# A minibinder for a Staphylococcus haemolyticus acyltransferase

A tryptophan on a loop is the only aromatic residue at this site on an acyltransferase from Staphylococcus haemolyticus. It shares the surface with small loop residues, aliphatic side chains on the strands and several charged groups.

Target sequence: MGNNASIANHSTLISSDHTWEDKHKPIKYNKVVPKKIVIEDDVWIAAGVRILGGVKVSKRCVIGAGAVVNKDTEPNSLYVGVPIKKVKEIN

Starting design, a helical minibinder of 91 residues: SNMAFKISILIAILETILEIIEEGGDEEDIIQLSEIAEMITDSIQKDIKRKKLKKLAKEAKKMAKKLVKGDGVDTKEIESLLEGFQEVKNN

A model of the two together, with the target as the first chain:
């Protein structure tokens, strides 16, 4: 079977498809729009990470525990923080 | 392949922790990096055939546990681990 030899991830979850409805104004919004999350090969995602909808986590990235991934990542990179910031290139 | 990548991740983590300690950066980043280091060293120890790499991974995990607890770590310990992992990587 396939063998891109991905490192197992502790992927956690989340789309940001919740729309907080403004309770001070009636709004005709009754739909939540799902946003795809893309995780490329050889990504390592630590525990407690939240990945927002529409984000691409590029190949060979490592995402620190508890981080919030609010934007696309560069490949071959180590990210930490809430929200994420790049802290090192992985060579 | 997969082992070489795990070693590269640990080297990047250790270098980053050392930089943060020496330059006075954010200690929360150290905690996030140390939690990743625990997870990576656990993975290395499960797959290990090499006695020297197994010993290095155990020592790195012990160091990472101290940092997650908020305990101090001598930067000479980090430098020693880096030297060991770089030597194994170049082997």
């Amino acid at each position: 079977m396939g063998n891109n030899a991905s490192i197992a991830n502790h992927s956690t979850l989340i789309s940001s498809d919740h729309t907080w409805e403004d309770k001070h104004k009636p709004i005709k919004y009754n739909k939540v729009v799902p946003k795809k999350i893309v995780i490329e090969d050889d990504v390592w995602i630590a525990a407690g990470v939240r990945i927002l909808g529409g984000v691409k986590v590029s190949k060979r990235c490592v995402i620190g525990a508890g981080a919030v991934v609010n934007k696309d990542t560069e490949p071959n990179s180590l990210y930490v923080g809430v929200p994420i910031k790049k802290v090192k290139e992985i060579n | 392949s997969n082992m070489a990548f795990k070693i590269s991740i640990l080297i990047a983590i250790l270098e980053t922790i050392l930089e943060i300690i020496e330059e006075g950066g954010d200690e929360e980043d150290i905690i996030q990096l140390s939690e990743i280091a625990e997870m990576i060293t656990d993975s290395i120890q499960k797959d290990i055939k090499r006695k020297k790499l197994k010993k290095l991974a155990k020592e790195a995990k012990k160091m990472a546990k101290k940092l997650v607890k908020g305990d101090g770590v001598d930067t000479k310990e980090i430098e020693s681990l880096l030297e060991g992992f770089q030597e194994v990587k170049n082997n």

All structures and outcomes here are computed predictions, and none has been tested in the laboratory. The starting binder meets the target mainly through helices 1 and 2. Each variant is made from the best design so far and compared with it, and substitutions are carried forward only when predicted affinity is higher. Substitutions always refer to the binder.

## Helix 1 and the charged residues

The first variant combines Asn2Ala and Glu15Asp in helix 1. Asn2 only grazes target Ala5, while Glu15 lies against target Lys88 and forms a salt bridge with it. Predicted affinity is about the same, so the starting design stays. Ala2 has no lasting contact, and the shorter Asp15 hardly reaches Lys88, which suggests that this particular salt bridge contributes little.

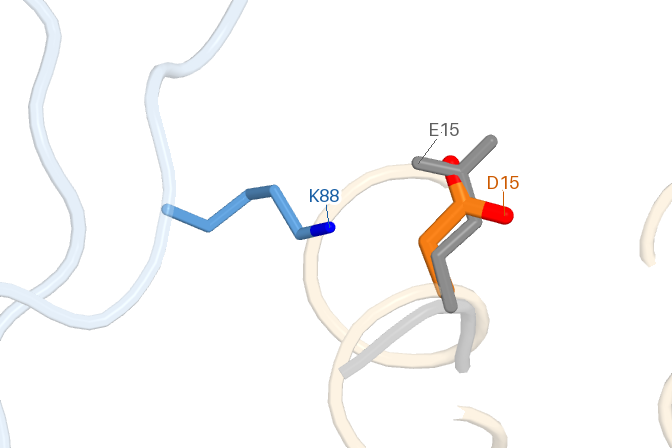
Glu15Asp beside target Lys88, with the old side chain in gray, the new one in orange and the target in blue. The close-ups each come from a single predicted structure, whose polar contacts are dashed; the text counts only contacts that most of the models share.

Phe5Lys in helix 1 comes with Asp29Met in helix 2. Phe5 rests on target Ile7, Asp42, Arg60 and Ile90, and Asp29 touches target Val80 while pairing with Lys85. This variant has lower predicted affinity. Lys5 trades the ring's packing for a salt bridge to Asp42, and Met29 keeps Val80 but cannot pair with Lys85. Either loss could be responsible.

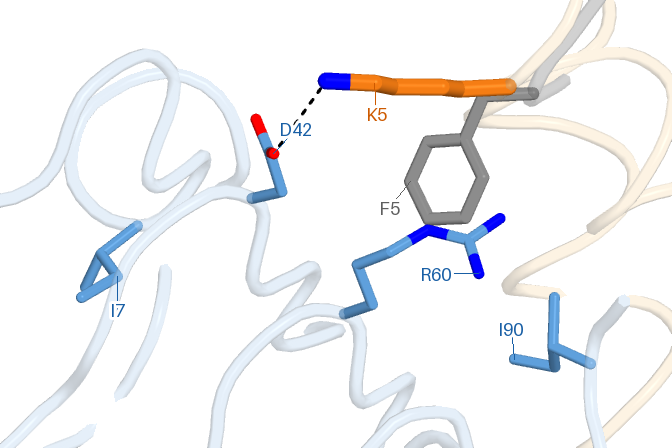
Phe5Lys among target Ile7, Asp42, Arg60 and Ile90.

## The contact faces of helices 1 and 2

Ala12Val and Ser43Trp enlarge a small residue on each helix. Ala12 lightly brushes target Leu78, Lys88, Glu89 and Ile90, and Ser43 just reaches target Trp44. Predicted affinity is much lower, and the binder can no longer be placed reliably on the target. One or both positions may lack room for a larger side chain, since a light contact need not mean an empty pocket.

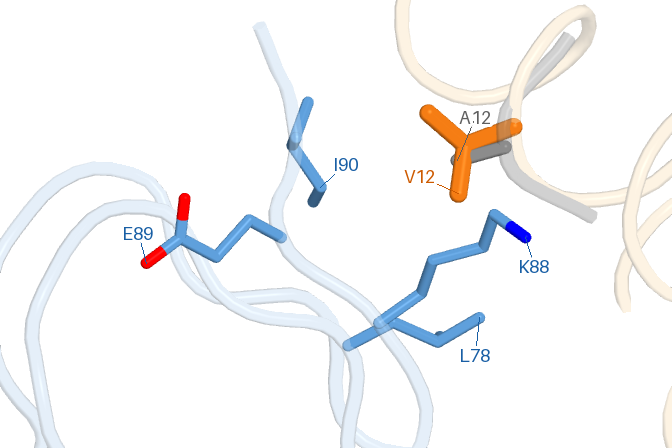
Ala12Val with target Leu78, Lys88, Glu89 and Ile90.

The next variant carries Ile13Thr and Ile36Leu. In helix 1, Ile13 has a glancing contact with target Leu78, and in helix 2, Ile36 sits on target Val62 and Gly64. The result is a far lower predicted affinity, with no dependable binding pose. Threonine shrinks a hydrophobic side chain and adds a hydroxyl, while leucine moves a branch point. Either might spoil a close fit.

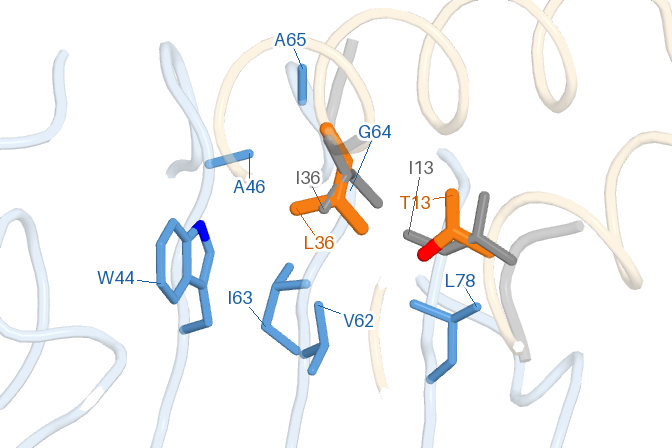
Ile36Leu and Ile13Thr with target residues including Trp44, Val62, Gly64 and Leu78.

Glu19Tyr alone replaces a helix 1 glutamate that forms a salt bridge with target Lys88. Predicted affinity is sharply lower. The complex is too uncertain to show new contacts, but tyrosine removes the negative charge facing the lysine and adds a bulky ring, and both changes may contribute.

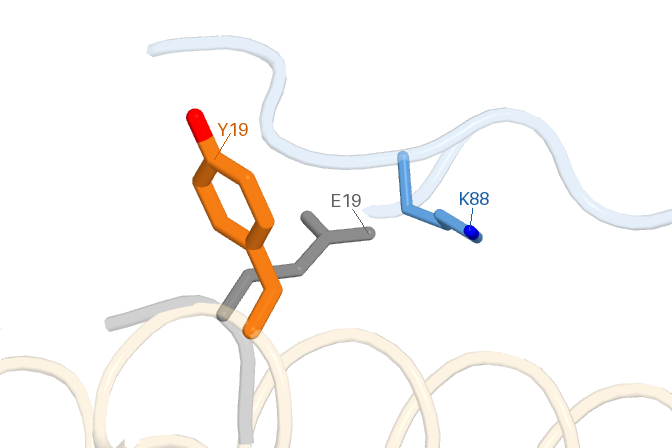
Glu19Tyr next to target Lys88.

Ile36Leu appears again, now with Thr16Trp in helix 1. Thr16 rests against target Val87, and Ile36 against target Val62 and Gly64. Predicted affinity comes out lower, and no clear binding mode emerges. Both variants containing Leu36 lose ground, which casts suspicion on it, although neither tests it alone.

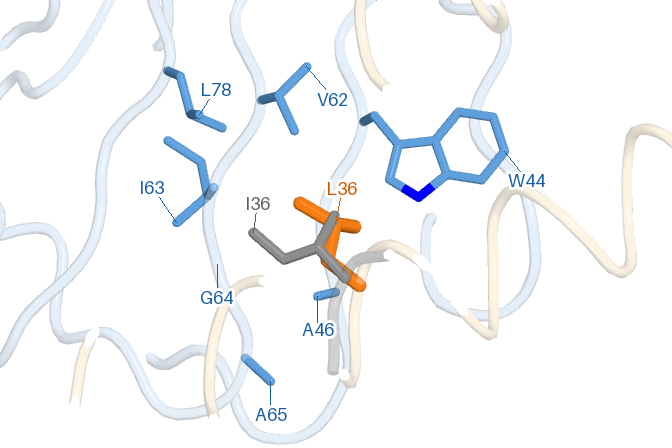
Ile36Leu with target Val62, Ile63, Gly64 and nearby residues.

Lys6Met is paired with Ile36His. Lys6, in helix 1, has no consistent target partner in the starting design, whereas Ile36 covers target Val62 and Gly64. The pair gives lower predicted affinity and leaves the binder's placement uncertain. A polar imidazole plausibly suits this nonpolar patch less well than isoleucine, though an effect of Met6 cannot be excluded.

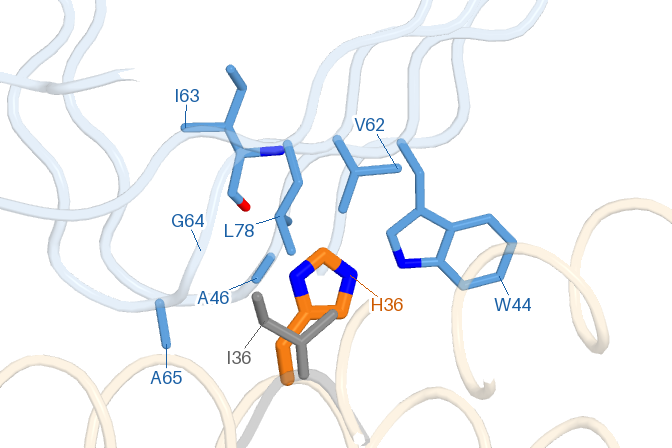
Ile36His with target residues including Trp44, Ala46, Val62 and Gly64.

Ile40Trp changes a helix 2 residue that lies against target Trp44. Predicted affinity is much lower, and there is no trustworthy pose to inspect. Aromatic rings can stack when the geometry allows, but the space between this helix and the target's indole is probably too tight for another tryptophan.

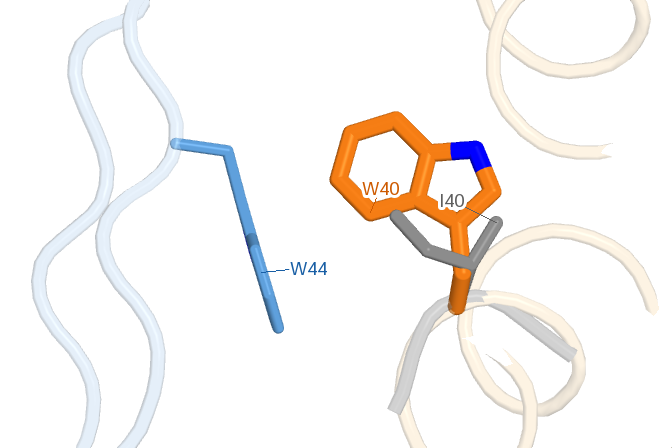
Ile40Trp beside target Trp44.

## A binder loop and the surroundings of target Trp44

Arg50Asp reverses the charge of a binder loop residue that makes no regular contact with the target. Predicted affinity is much higher, and this variant becomes the best design so far. Asp50 makes no regular contact either, so its contacts do not explain the gain. An effect on the loop's conformation or the binder's overall charge is possible.

Asp50 is carried forward. In this design's modelled complex, binder Lys6 and Ile9 also lean on target Trp44, and binder Gln32 reaches target Gly64 and Ala65.

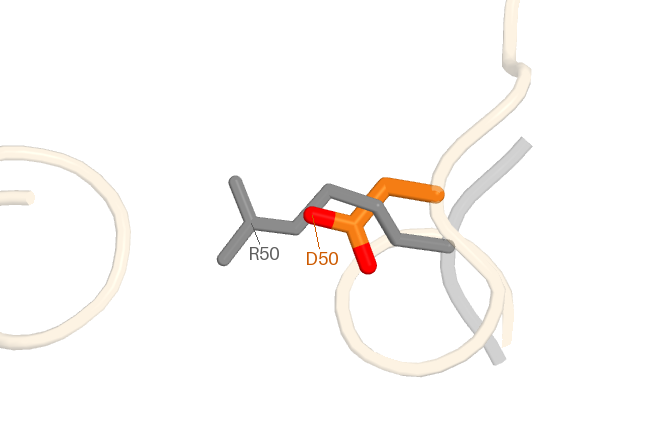
Arg50Asp, with no target residue near enough to be drawn.

Ile9Trp alters a helix 1 residue nestled among target Trp44, Val62 and Ile90. The substitution leaves predicted affinity far lower. Trp9 keeps Val62 and Ile90 and reaches target Arg60, but it loses Trp44, and binder Phe5 comes away from Ile90. The large ring appears to disturb its neighbour's packing as well as changing its own.

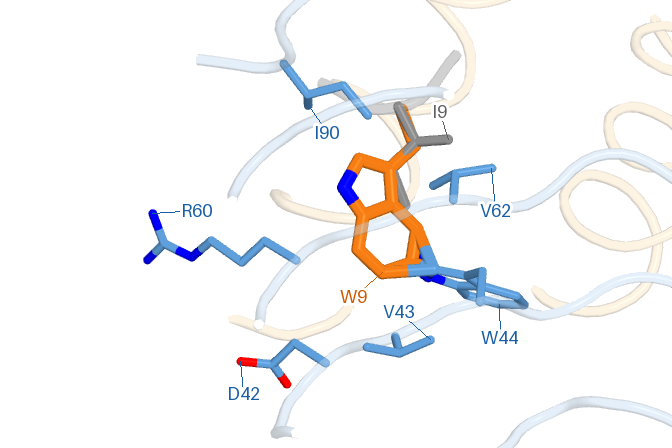
Ile9Trp with target residues including Trp44, Arg60, Val62 and Ile90.

Ile40Gly removes a side chain that rests on target Trp44. Predicted affinity is lower. Gly40 scarcely meets the indole, and binder Phe5 loses its contact with target Asp42. The missing hydrophobic surface is a likely cause, and glycine may also loosen helix 2.

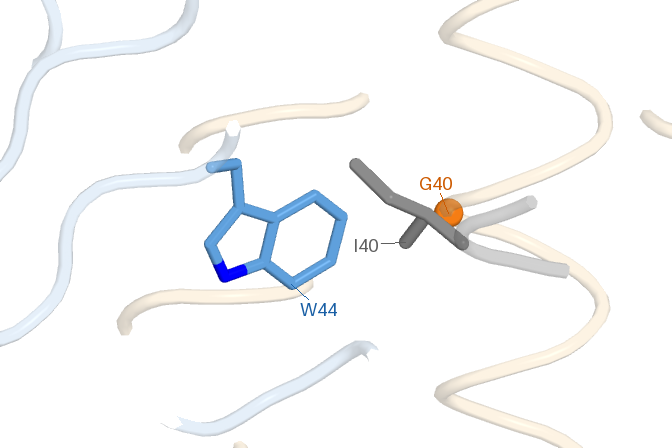
Ile40Gly facing target Trp44.

## Along helix 1, from target Asp42 to Lys88

Phe5Val and Lys6Arg change adjacent residues. In the best design so far, Phe5 lies on target Asp42, Arg60 and Ile90, and Lys6 on target Trp44. Together they give lower predicted affinity. Arg6 preserves the Trp44 contact, but Val5 has no stable partner. The missing ring is the likelier cause, and new contacts from binder Ile36 to target Trp44 and from binder Met39 to target Ala8 do not offset the loss.

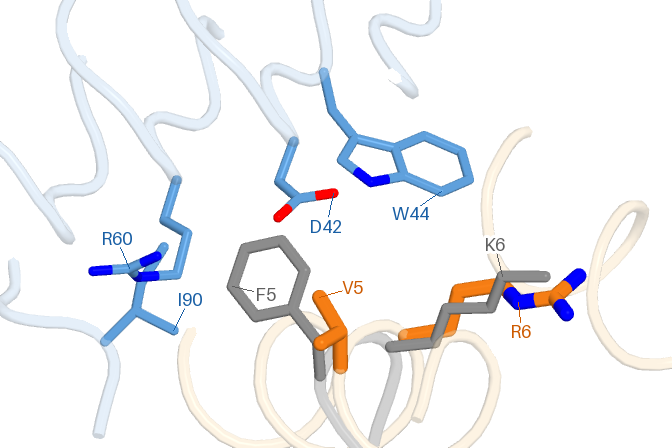
Phe5Val and Lys6Arg with target Asp42, Trp44, Arg60 and Ile90.

Another variant joins Phe5Leu with Glu19Gln, replacing both the ring on target Asp42, Arg60 and Ile90 and a charge paired with target Lys88. Here too, predicted affinity is lower. Leu5 holds Asp42 and Arg60 but misses Ile90, and neutral Gln19 no longer engages the target. Reduced packing and the lost salt bridge are both plausible reasons.

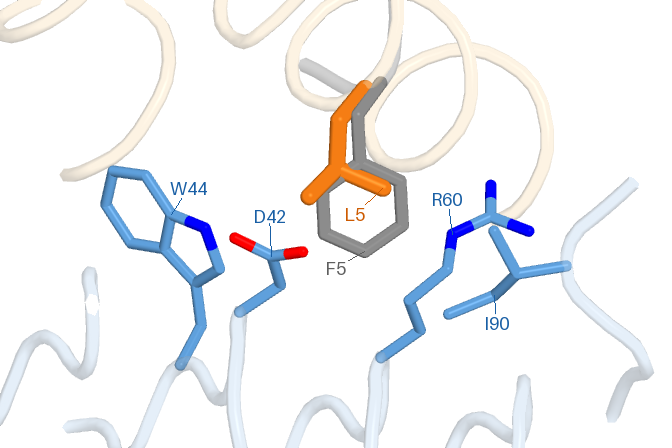
Phe5Leu near target Asp42, Trp44, Arg60 and Ile90.

Thr16Trp is now made alone, at the position that touches target Val87. Predicted affinity is lower than for the best design so far. Trp16 still lies on Val87 and gains no other partner, so the contacts offer no clear reason. The extra bulk may simply have nowhere useful to go.

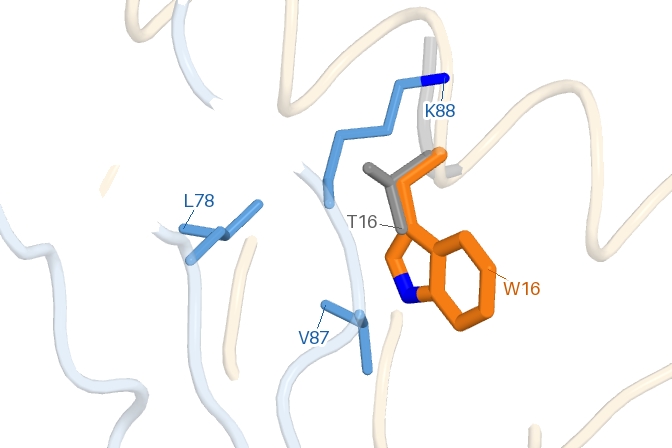
Thr16Trp with target Leu78, Val87 and Lys88.

Phe5Tyr adds a hydroxyl to the ring that contacts target Asp42, Arg60 and Ile90. It comes with Lys89Tyr in helix 4, where the lysine hydrogen-bonds to the backbone of target Asn91. The combination has lower predicted affinity. Tyr5 hydrogen-bonds to the backbones of Asp42 and Arg60 and lies against both and target Trp44, but it leaves Ile90. Tyr89 only skims Asn91. The new hydrogen bonds may not repay the cost of taking the hydroxyl out of water, or the loss at Asn91 may outweigh them.

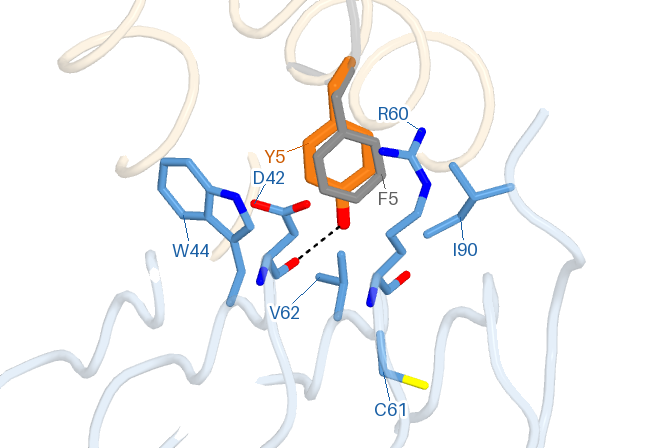
Phe5Tyr with target residues including Asp42, Trp44, Arg60 and Ile90.

## Along helix 2, from target Lys85 to Trp44

Gln32Phe replaces a glutamine that fits against target Gly64, Ala65 and Val80 and hydrogen-bonds to the backbones of target Ala65 and Gly81. Predicted affinity is lower by a wide margin. Phe32 makes only faint contact with Ala65 and Gly81. These small loop residues leave their backbone accessible, which probably favors a slender amide over a ring that cannot form the same hydrogen bonds.

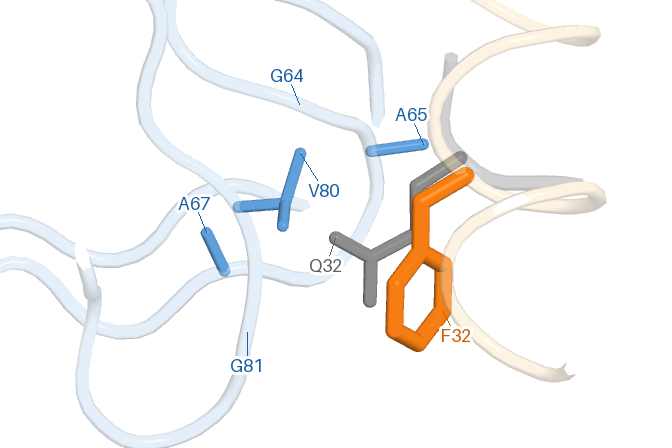
Gln32Phe among target Gly64, Ala65, Ala67, Val80 and Gly81.

Asp29Glu is combined with Lys89His. Asp29 touches target Val80 and pairs with target Lys85, while binder Lys89 bonds to the backbone of target Asn91. Predicted affinity is essentially unchanged, and the variant is not carried forward. Glu29 reproduces the aspartate's contacts, and His89 hardly meets Asn91. That hydrogen bond seems dispensable, unless the two substitutions offset each other.

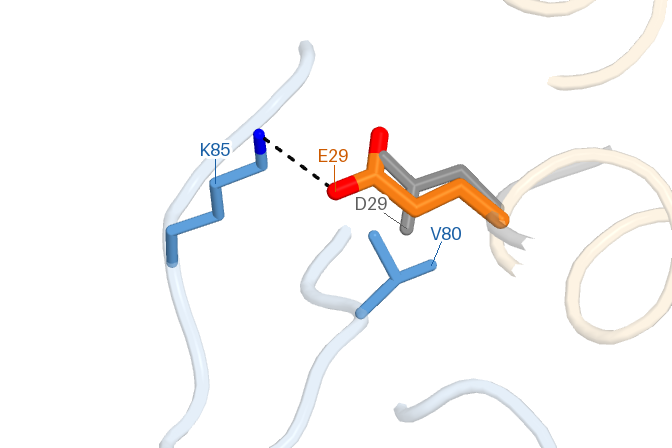
Asp29Glu beside target Val80 and Lys85.

Asp29Glu is next paired with Ile40Val. This lengthens the acid facing target Val80 and Lys85 and shortens the side chain on target Trp44. Predicted affinity is higher, so both substitutions join Asp50 in the best design so far. Glu29 and Val40 keep their predecessors' partners, and binder Met39 gains a contact with target Ala8. Valine may let helix 2 settle differently while still covering the indole, but neither substitution is tested alone, so the gain belongs to the pair.

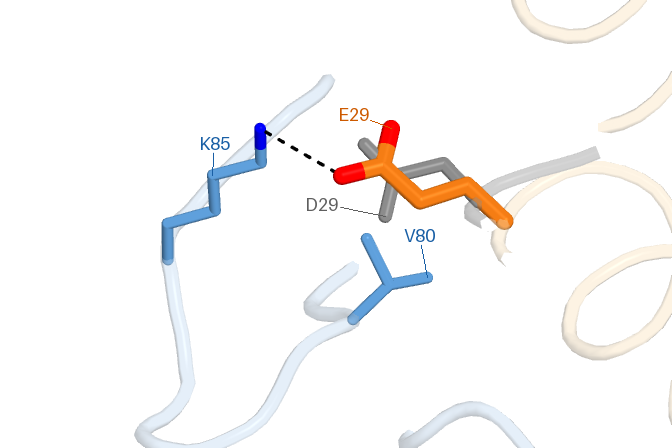
Asp29Glu with target Val80 and Lys85.

Val40Ser puts a small polar residue in place of the valine resting on target Trp44. Predicted affinity is much lower, and valine stays. Ser40 makes only marginal contact with the ring, binder Lys6 loses Trp44, and binder Met39 loses target Ala8. A nonpolar side chain here seems to support the surrounding packing as well as its own.

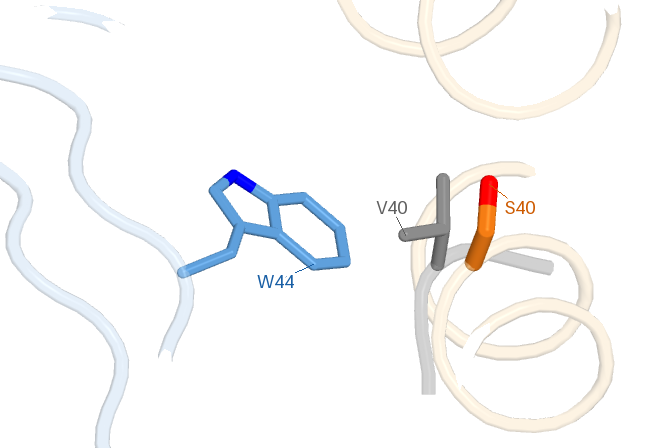
Val40Ser next to target Trp44.

## The whole interface

The best design overall carries Asp29Glu, Ile40Val and Arg50Asp. Its predicted affinity is much higher than that of the starting design, and its interface is modelled with confidence.

Final sequence: SNMAFKISILIAILETILEIIEEGGDEEEIIQLSEIAEMVTDSIQKDIKDKKLKKLAKEAKKMAKKLVKGDGVDTKEIESLLEGFQEVKNN

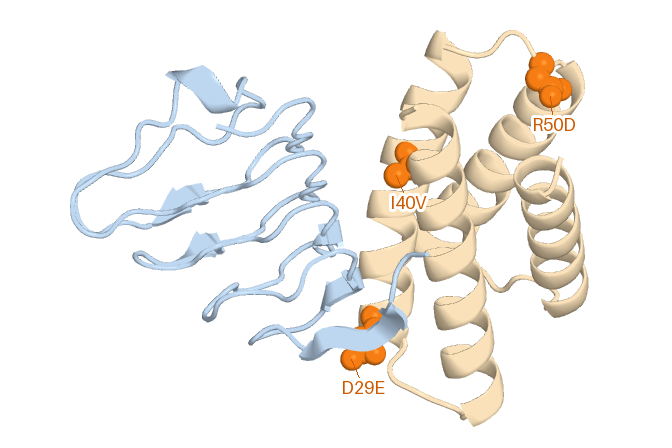
The final complex, with the target in pale blue, the binder in pale orange and the side chains changed by Asp29Glu, Ile40Val and Arg50Asp as orange spheres.

The predictions favor a closely fitted, largely hydrophobic face on helices 1 and 2. Target Trp44 is surrounded by binder Lys6, Ile9, Ile36, Met39, Val40 and Ser43. Binder Ile9 and Ile36 also cover target Val62, while binder Ile13 and Leu33 cover target Leu78. Position 40 does best with a compact, branched aliphatic side chain, as tryptophan, glycine and serine each lower predicted affinity. Phenylalanine is the preferred choice at position 5, where no replacement keeps the contact with target Ile90, although each is tested alongside another substitution.

Among the polar contacts, the predictions favor glutamine at binder position 32 for hydrogen bonding to the target's loop backbone, glutamate at 19 facing target Lys88, and probably an acid at 29 facing target Lys85. Binder Glu15 and Lys89 look more tolerant of change. Aspartate is strongly favored over arginine at loop position 50, so positions outside the contact surface also deserve attention.

The clearest thing to avoid is added aromatic bulk on the binding face. Tryptophan at binder position 9, 16 or 40, tyrosine at 19 and phenylalanine at 32 each lower predicted affinity on their own. Paired substitutions also argue, less directly, for keeping Ile13 and Ile36 and for leaving positions 12 and 43 small.